Editing a nanobody against a bacterial cofactor biosynthesis domain

How can a binder hold a surface where acidic side chains lie among greasy and aromatic ones? It must bury the oily groups without stranding charges away from water. That is the problem posed by this site on a bacterial dinitrogenase iron-molybdenum cofactor biosynthesis domain-containing protein. Every structure and binding outcome here is computed rather than measured.

Target sequence: MLAIPVDIEYLSARSSHLFGNASVFALYDEKEDAFDFRDNPGCGNGIKTAEALIAWKVKKVTYAFLGDGPFKTMIDNGIDVYHIGKERMPLSKIVEGLKANRFIRVDPSNASEYLDPGTASGDCQCGCSHA

Starting nanobody: QVQLVESGGSLVQPGGSLRLSCAASGRTSSIYNMGWFRQAPGKEREFVAAIRWSRGSPNYADSAKGRFTLSRDNTKNTVYLQMNSLKPDDTAVYYCAAAIPLRLSSGRRIKDYWGQGTQVTVSS

Folding the sequences together gives this model.
């Protein structure tokens, strides 16, 4: 099962730049070639977001921006982490690109090159729907 | 099966205002999300605004924030898009969209439903 952070719950959605602050994830079932959407119970916290993906038994995740904490949490729990670039990409193109091995798989040997938390100095870019 | 009918598209001058409406009929009790996309000539269809039917908070594209307001009337299964301070770049066909979960023997699947579109033209 592949997890993709999104801002809206449509098949025509594009990926979100957010990870820990993404309010929703698209979940792609490769066997069924079908999407569902789940609210992020860890929204506001990257490590709690990673824990939610683990609890959902996610095996693959894509990201635009991702911090070290959630990255290590996911890698340590056997989730494959893919950097899709910094553009907001249509869900269908992410699935196509993943099947064609077009994205960088991130692991400890290349993480310094591809991880970027995106937020400097603690400013909150929050997709979560509360104060 | 859900049907979406848009109305309110018109020709307006720059700086003008316009209100679009979209009425849903059919199996509307399962609507998960409802809102608006638009497509300008030669461009990809893009998100404008949507609201989760059960939760009430609208989401807006950056291009719509501060100028457009999405509202709903739950008693009529209708959403409205109030568009203010219109610019020539807002010229597009505006499509109502609804996201509806379908239950299949293989599991749950989300499907998007679309209206026929309503033309908005912003020109002097």
């Amino acid at each position: 099962m592949l997890a993709i952070p999104v801002d809206i719950e449509y098949l025509s959605a594009r990926s979100s730049h957010l990870f820990g602050n993404a309010s929703v994830f698209a979940l792609y079932d490769e066997k069924e070639d079908a999407f569902d959407f789940r609210d992020n119970p860890g929204c506001g916290n990257g490590i709690k977001t990673a824990e939610a993906l683990i609890a959902w038994k996610v095996k693959k995740v894509t990201y635009a921006f991702l911090g070290d904490g959630p990255f290590k949490t996911m890698i340590d729990n056997g989730i494959d982490v893919y950097h899709i670039g910094k553009e907001r990409m249509p869900l269908s193109k992410i699935v196509e690109g993943l099947k064609a091995n077009r994205f960088i798989r991130v692991d400890p040997s290349n993480a310094s090159e591809y991880l970027d938390p995106g937020t400097a100095s603690g400013d909150c870019q929050c997709g979560c729907s509360h104060a | 099966q859900v049907q979406l009918v848009e109305s309110g598209g018109s020709l307006v001058q720059p700086g003008g205002s316009l209100r679009l409406s979209c009425a849903a009929s059919g199996r509307t009790s399962s609507i998960y999300n409802m809102g608006w996309f638009r497509q300008a000539p030669g461009k990809e269809r893009e998100f404008v605004a949507a609201i989760r039917w059960s939760r009430g908070s609208p989401n807006y594209a950056d291009s719509a924030k501060g100028r457009f307001t999405l509202s709903r009337d739950n008693t009529k299964n209708t959403v409205y898009l109030q568009m203010n301070s219109l610019k020539p770049d807002d010229t597009a066909v505006y499509y109502c969209a609804a996201a509806i979960p379908l239950r299949l023997s293989s599991g749950r699947r989300i499907k998007d439903y679309w209206g026929q579109g309503t033309q908005v033209t912003v020109s002097s």

Numbering is sequential along each chain, not an antibody scheme. Each candidate edits the template, the best binder so far. Initially, the binder's CDR1 and CDR3 loops meet target Tyr10, while its arginines pair with target Glu9, Asp36 and Asp39.

Were the binder to carry Arg108Trp, how would it fare against the template? Result: likely far worse. This CDR3 arginine forms a salt bridge with target Asp36, and with tryptophan no reliable complex emerges. A bulky, uncharged ring may suit this acidic patch poorly.

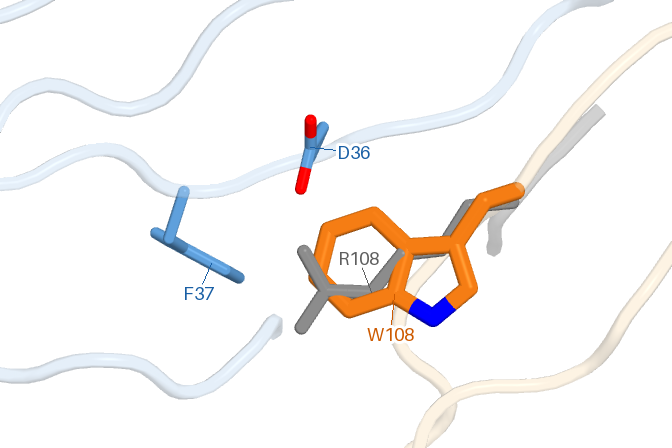
Arg108Trp near target Asp36 and Phe37, with the old side chain gray, the new one orange and target residues blue. These views use one predicted model apiece and draw its polar contacts as dashes; some don't hold up in repeat predictions, and the text doesn't count them.

Do Tyr32Asn and Arg108Lys together help or hurt? Result: they are predicted to help, and become part of the template. In CDR1, Asn32 hydrogen-bonds to target Glu9, where tyrosine only rested against it, and binder Asn33 gains a hydrogen bond to target Tyr10. Lys108 stays positive but loses the salt bridge, merely grazing target Phe35 and Asp36. Neither edit can be credited alone.

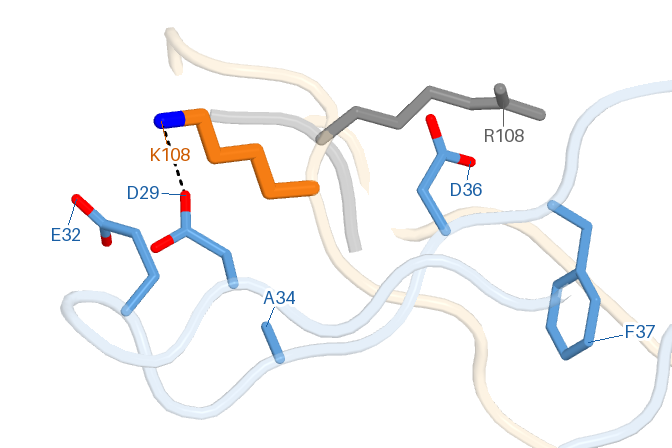
Arg108Lys near target Glu32, Ala34, Asp36 and Phe37.

Is Ala97Phe likely to make the binder stickier? Result: no, likely far less sticky. Ala97 in CDR3 nestles against target Tyr10 and hydrogen-bonds to it through the backbone. The candidate finds no dependable placement, perhaps because a second ring crowds the tyrosine.

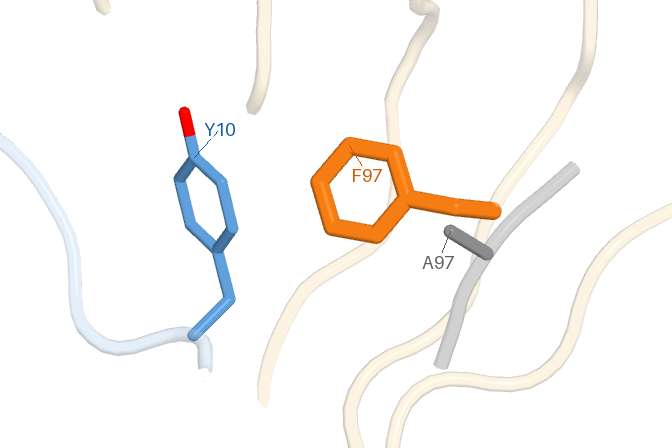
Ala97Phe beside target Tyr10.

Does Asn33Lys cost anything in binding? Result: yes, a large predicted loss. Asn33 in CDR1 hydrogen-bonds to target Glu9 and Tyr10. Lysine might complement the glutamate, but it probably cannot reproduce the short amide's bonding geometry, and the modelled complex becomes uncertain.

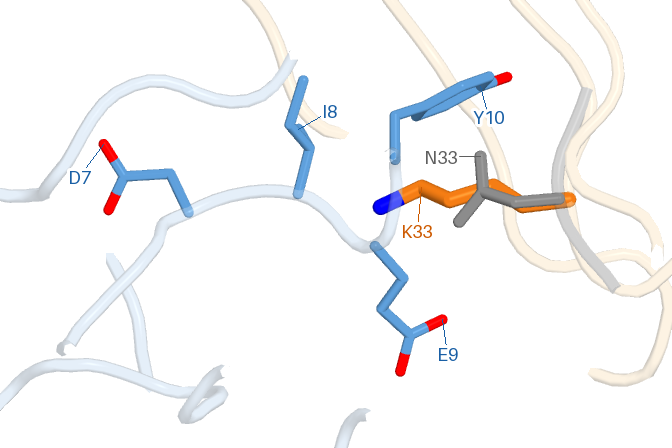
Asn33Lys overlaid on the template's pose, near target Ile8, Glu9 and Tyr10.

How does Asp112Tyr change affinity? Result: it probably lowers it sharply, leaving no trustworthy arrangement. Asp112 in CDR3 lies against target Tyr10 and Leu11, hydrogen-bonding to the backbone of Leu11 and Ser12 and to the Ser12 side chain. Tyrosine presumably cannot replace such a compact acceptor.

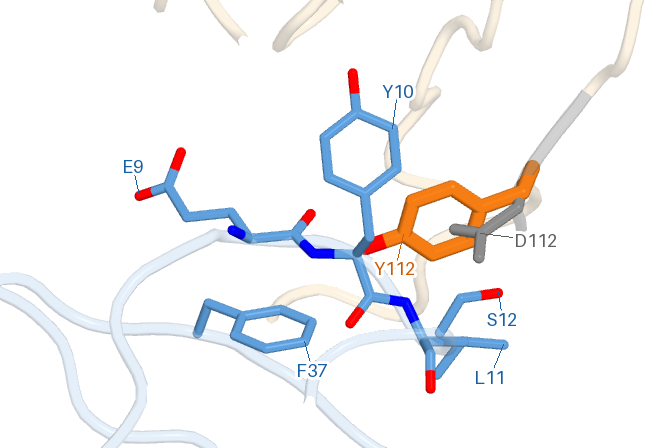
Asp112Tyr overlaid on the template's pose, near target Tyr10, Leu11 and Ser12.

How would a binder carrying Arg109Lys fare? Result: likely on par with the template, which stays unchanged. In CDR3, arginine brushes target Phe35, whereas lysine leans on target Ala34. Keeping the charge while trading one modest contact for another seems to matter little.

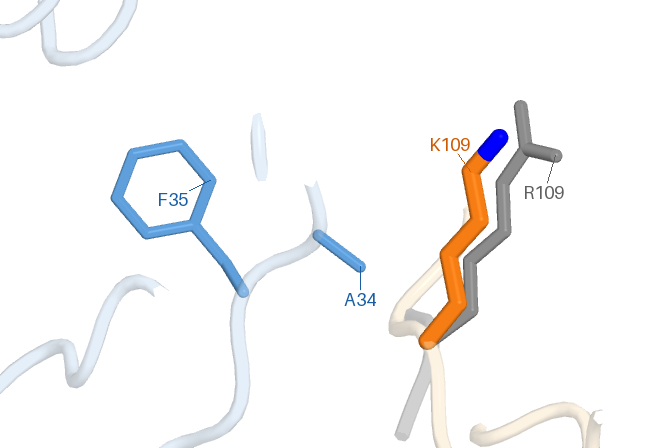
Arg109Lys near target Ala34 and Phe35.

Do Gly35Ile and Ala97Thr help or hurt? Result: they are predicted to hurt badly, with no clear binding mode. Gly35 in CDR1, like Ala97, hydrogen-bonds to target Tyr10 through its backbone. Either branched replacement could take space the tyrosine needs.

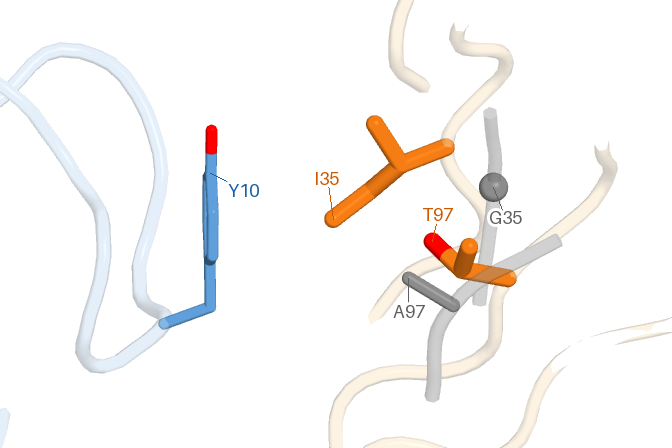
Gly35Ile and Ala97Thr around target Tyr10.

Is Gly35Lys likely to make the binder stickier? Result: no, likely much less sticky. This edit alone leaves the docking unresolved. Glycine's contact with target Tyr10 needs no side chain, and there may be no room for one.

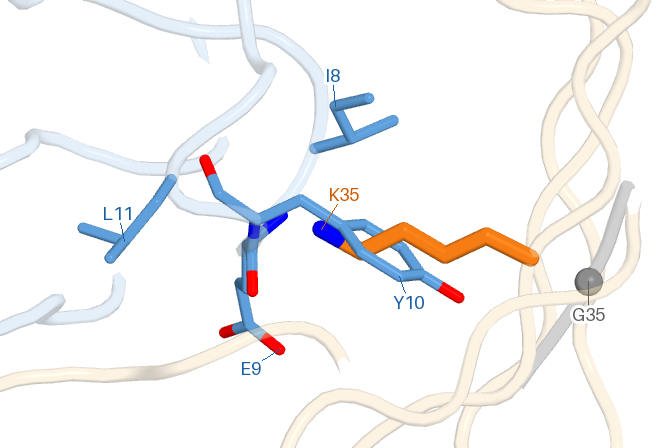
Gly35Lys overlaid on the template's pose, near target Ile8, Glu9, Tyr10 and Leu11.

Do Ala97Phe and Ala98Tyr cost any binding? Result: yes, the expected loss is large, and no credible complex appears. Binder Ala97 sits against target Tyr10, while its neighbor Ala98 only skims it. Phe97 is already damaging alone, so Tyr98's own effect is unknown.

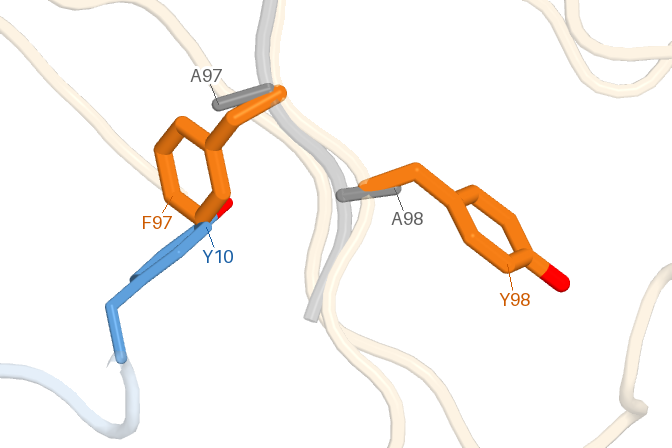
Ala97Phe and Ala98Tyr overlaid on the template's pose, beside target Tyr10.

How do Met34Leu and Gly35Ser change affinity? Result: they probably lower it greatly, and the binder's placement becomes unreliable. Both original CDR1 residues make backbone hydrogen bonds to target Tyr10. Even serine may crowd it, though leucine could instead disturb the backbone's position.

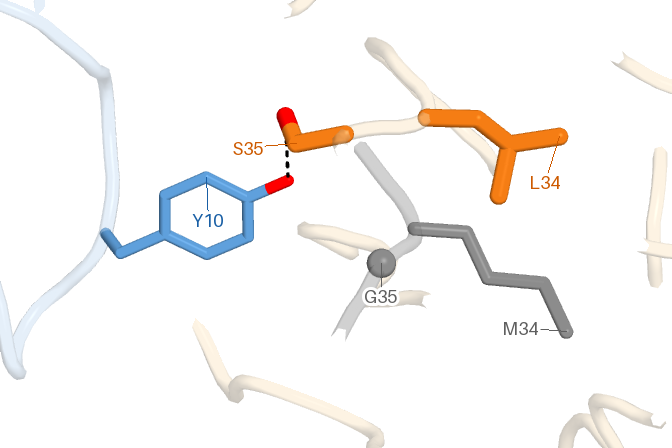
Met34Leu and Gly35Ser beside target Tyr10.

How would the binder fare with Arg109Leu and Ile110Leu? Result: likely far worse, with no settled complex. In CDR3, Arg109 lightly touches target Phe35 and Ile110 rests on target Phe37. Losing a positive charge near acidic residues, or shifting the hydrophobic branch point, could be responsible.

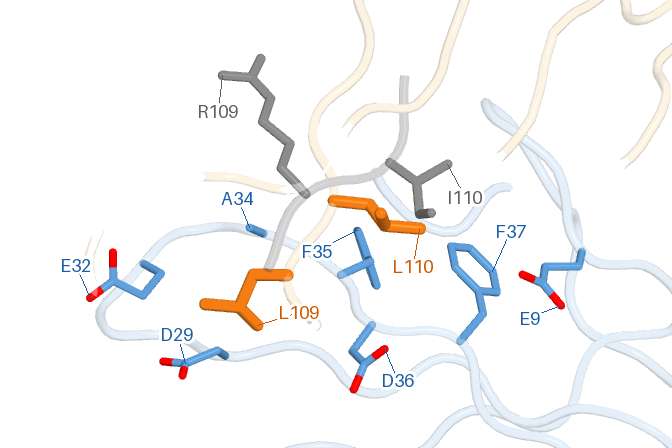
Arg109Leu and Ile110Leu near target Glu32, Phe35, Asp36 and Phe37.

Do Lys108Arg and Asp112Ile help or hurt? Result: they hurt severely in the prediction, which yields no firm pose. Lys108 has only glancing contact with target Phe35 and Asp36, and the starting binder accommodates arginine there. Suspicion falls on isoleucine, whose side chain cannot hydrogen-bond to target Leu11 and Ser12.

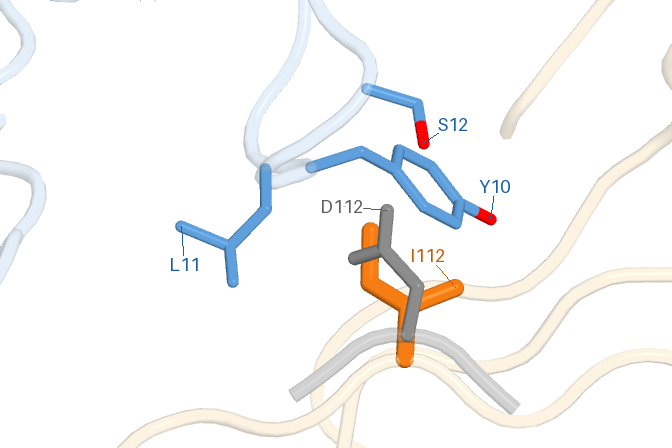
Asp112Ile overlaid on the template's pose, near target Tyr10, Leu11 and Ser12.

Are Lys108Arg and Asp112Ala likely to make the binder stickier? Result: no, likely far less sticky, again without a dependable structure. Alanine adds no bulk, which points to lost hydrogen bonds with target Leu11 and Ser12 rather than crowding, although the arginine's share is not isolated.

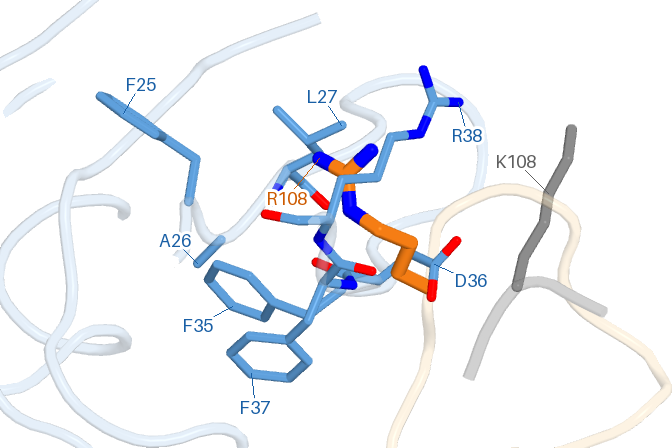
Lys108Arg overlaid on the template's pose, near target Phe35, Asp36, Phe37 and Arg38.

Do Ala98Ile and Asp112Thr cost any binding? Result: yes, a heavy predicted loss, with the docking left uncertain. Threonine's hydroxyl is probably a poor substitute for the carboxylate facing target Leu11 and Ser12. Isoleucine also adds bulk where alanine just reaches target Tyr10.

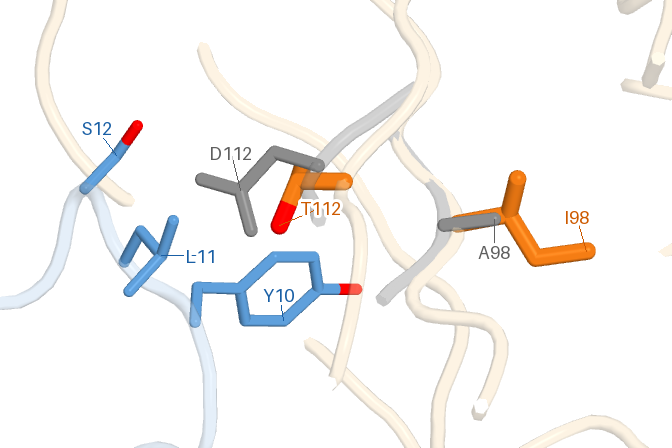
Ala98Ile and Asp112Thr overlaid on the template's pose, near target Tyr10, Leu11 and Ser12.

How do Asn59His and Ile110Val change affinity? Result: they probably raise it, and both join the template. In CDR2, position 59 trades a hydrogen bond to the backbone of target Asp7 for contact with target Ile8. Val110 keeps isoleucine's branching and its contact with target Phe37. Better nonpolar fit is plausible, but the edits' contributions cannot be separated.

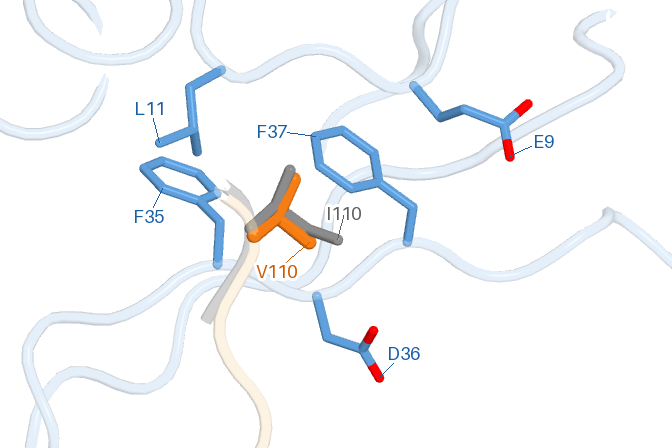
Ile110Val near target Glu9, Leu11, Phe35, Asp36 and Phe37.

How would a binder carrying Ser57Gly fare? Result: likely worse than the template. Neither residue at this CDR2 position touches the target consistently, so contacts offer no explanation. Glycine may loosen the loop.

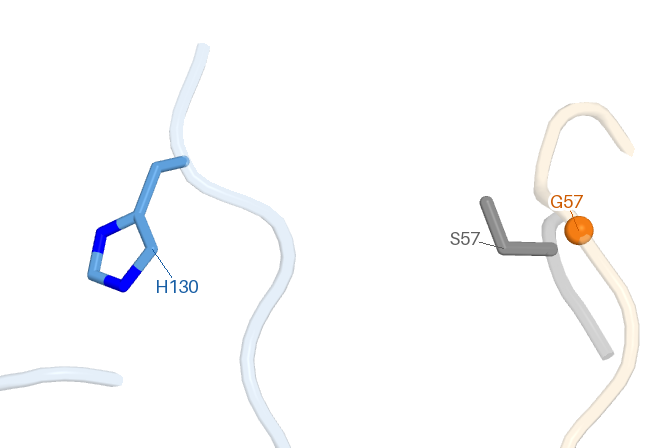
Ser57Gly, drawn with target His130.

Do Gly35Gln and Asp112Glu help or hurt? Result: they are expected to hurt greatly, leaving no convincing complex. Glutamine fills space that glycine leaves open by target Tyr10. Glutamate keeps the charge but may overshoot target Leu11 and Ser12. Either could account for the loss.

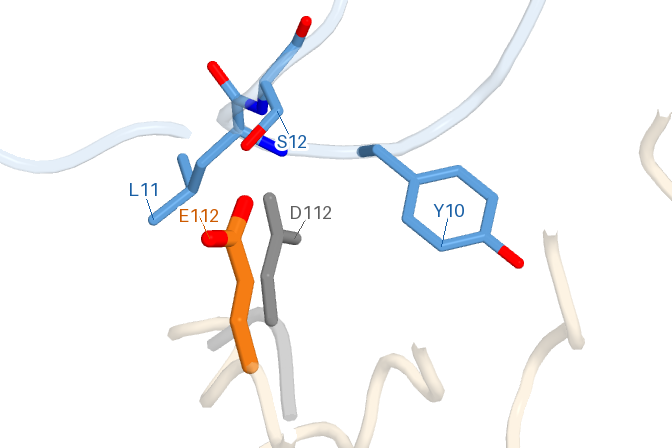
Asp112Glu overlaid on the template's pose, near target Tyr10, Leu11 and Ser12.

Is Ser106Pro likely to make the binder stickier? Result: yes, likely much stickier, and the edit is kept. Serine has no stable target contact and proline only grazes target Arg38, but the surrounding CDR3 finds new partners. Binder Arg103 forms a salt bridge with target Asp36, while binder Lys108 forms one with target Glu9 and a backbone-to-backbone hydrogen bond with target Phe37. Binder Asn33 stops resting against target Glu9, and binder Arg55 loses its salt bridge to target Asp39. Proline's restricted backbone may favor a better-fitting loop shape.

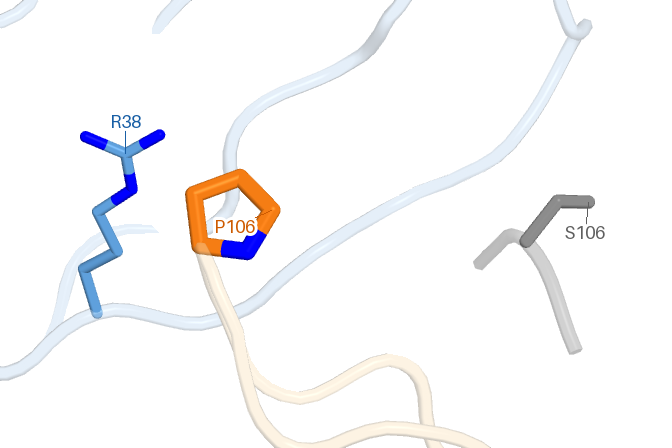
Ser106Pro near target Arg38, with the previous binder overlaid on the new pose.

The best design overall carries Tyr32Asn, Asn59His, Ser106Pro, Arg108Lys and Ile110Val. It is predicted to bind far better than the starting nanobody, with a confidently modelled interface.

Final sequence: QVQLVESGGSLVQPGGSLRLSCAASGRTSSINNMGWFRQAPGKEREFVAAIRWSRGSPHYADSAKGRFTLSRDNTKNTVYLQMNSLKPDDTAVYYCAAAIPLRLSPGKRVKDYWGQGTQVTVSS

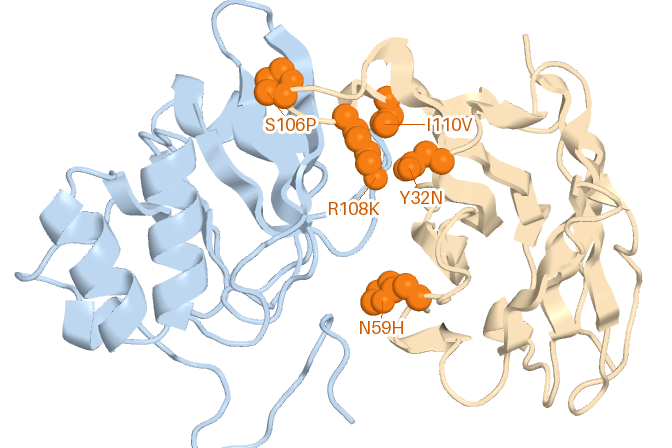
The whole final complex, with the target pale blue, the binder pale orange and side chains that differ from the start as orange spheres.

What does this target want? The predictions favor a close fit around target Tyr10, built from binder Asn33, the backbone at 34, and tiny residues at 35 and 97. They favor aspartate at binder 112 for target Leu11 and Ser12, and hydrophobic cover for target Ile8 and Phe37 from binder Phe47 and Val110, respectively. Around this core, they favor a hydrogen-bonding partner for target Glu9, such as binder Asn32, and positive side chains at binder 52, 103, 108 and 109 facing the target's acids, with proline at 106 apparently shaping CDR3. They disfavor added bulk beside target Tyr10, lysine at binder 33, tryptophan at 108, glycine at 57 and replacement of binder Asp112, although several of those replacements appear only in combination with other edits.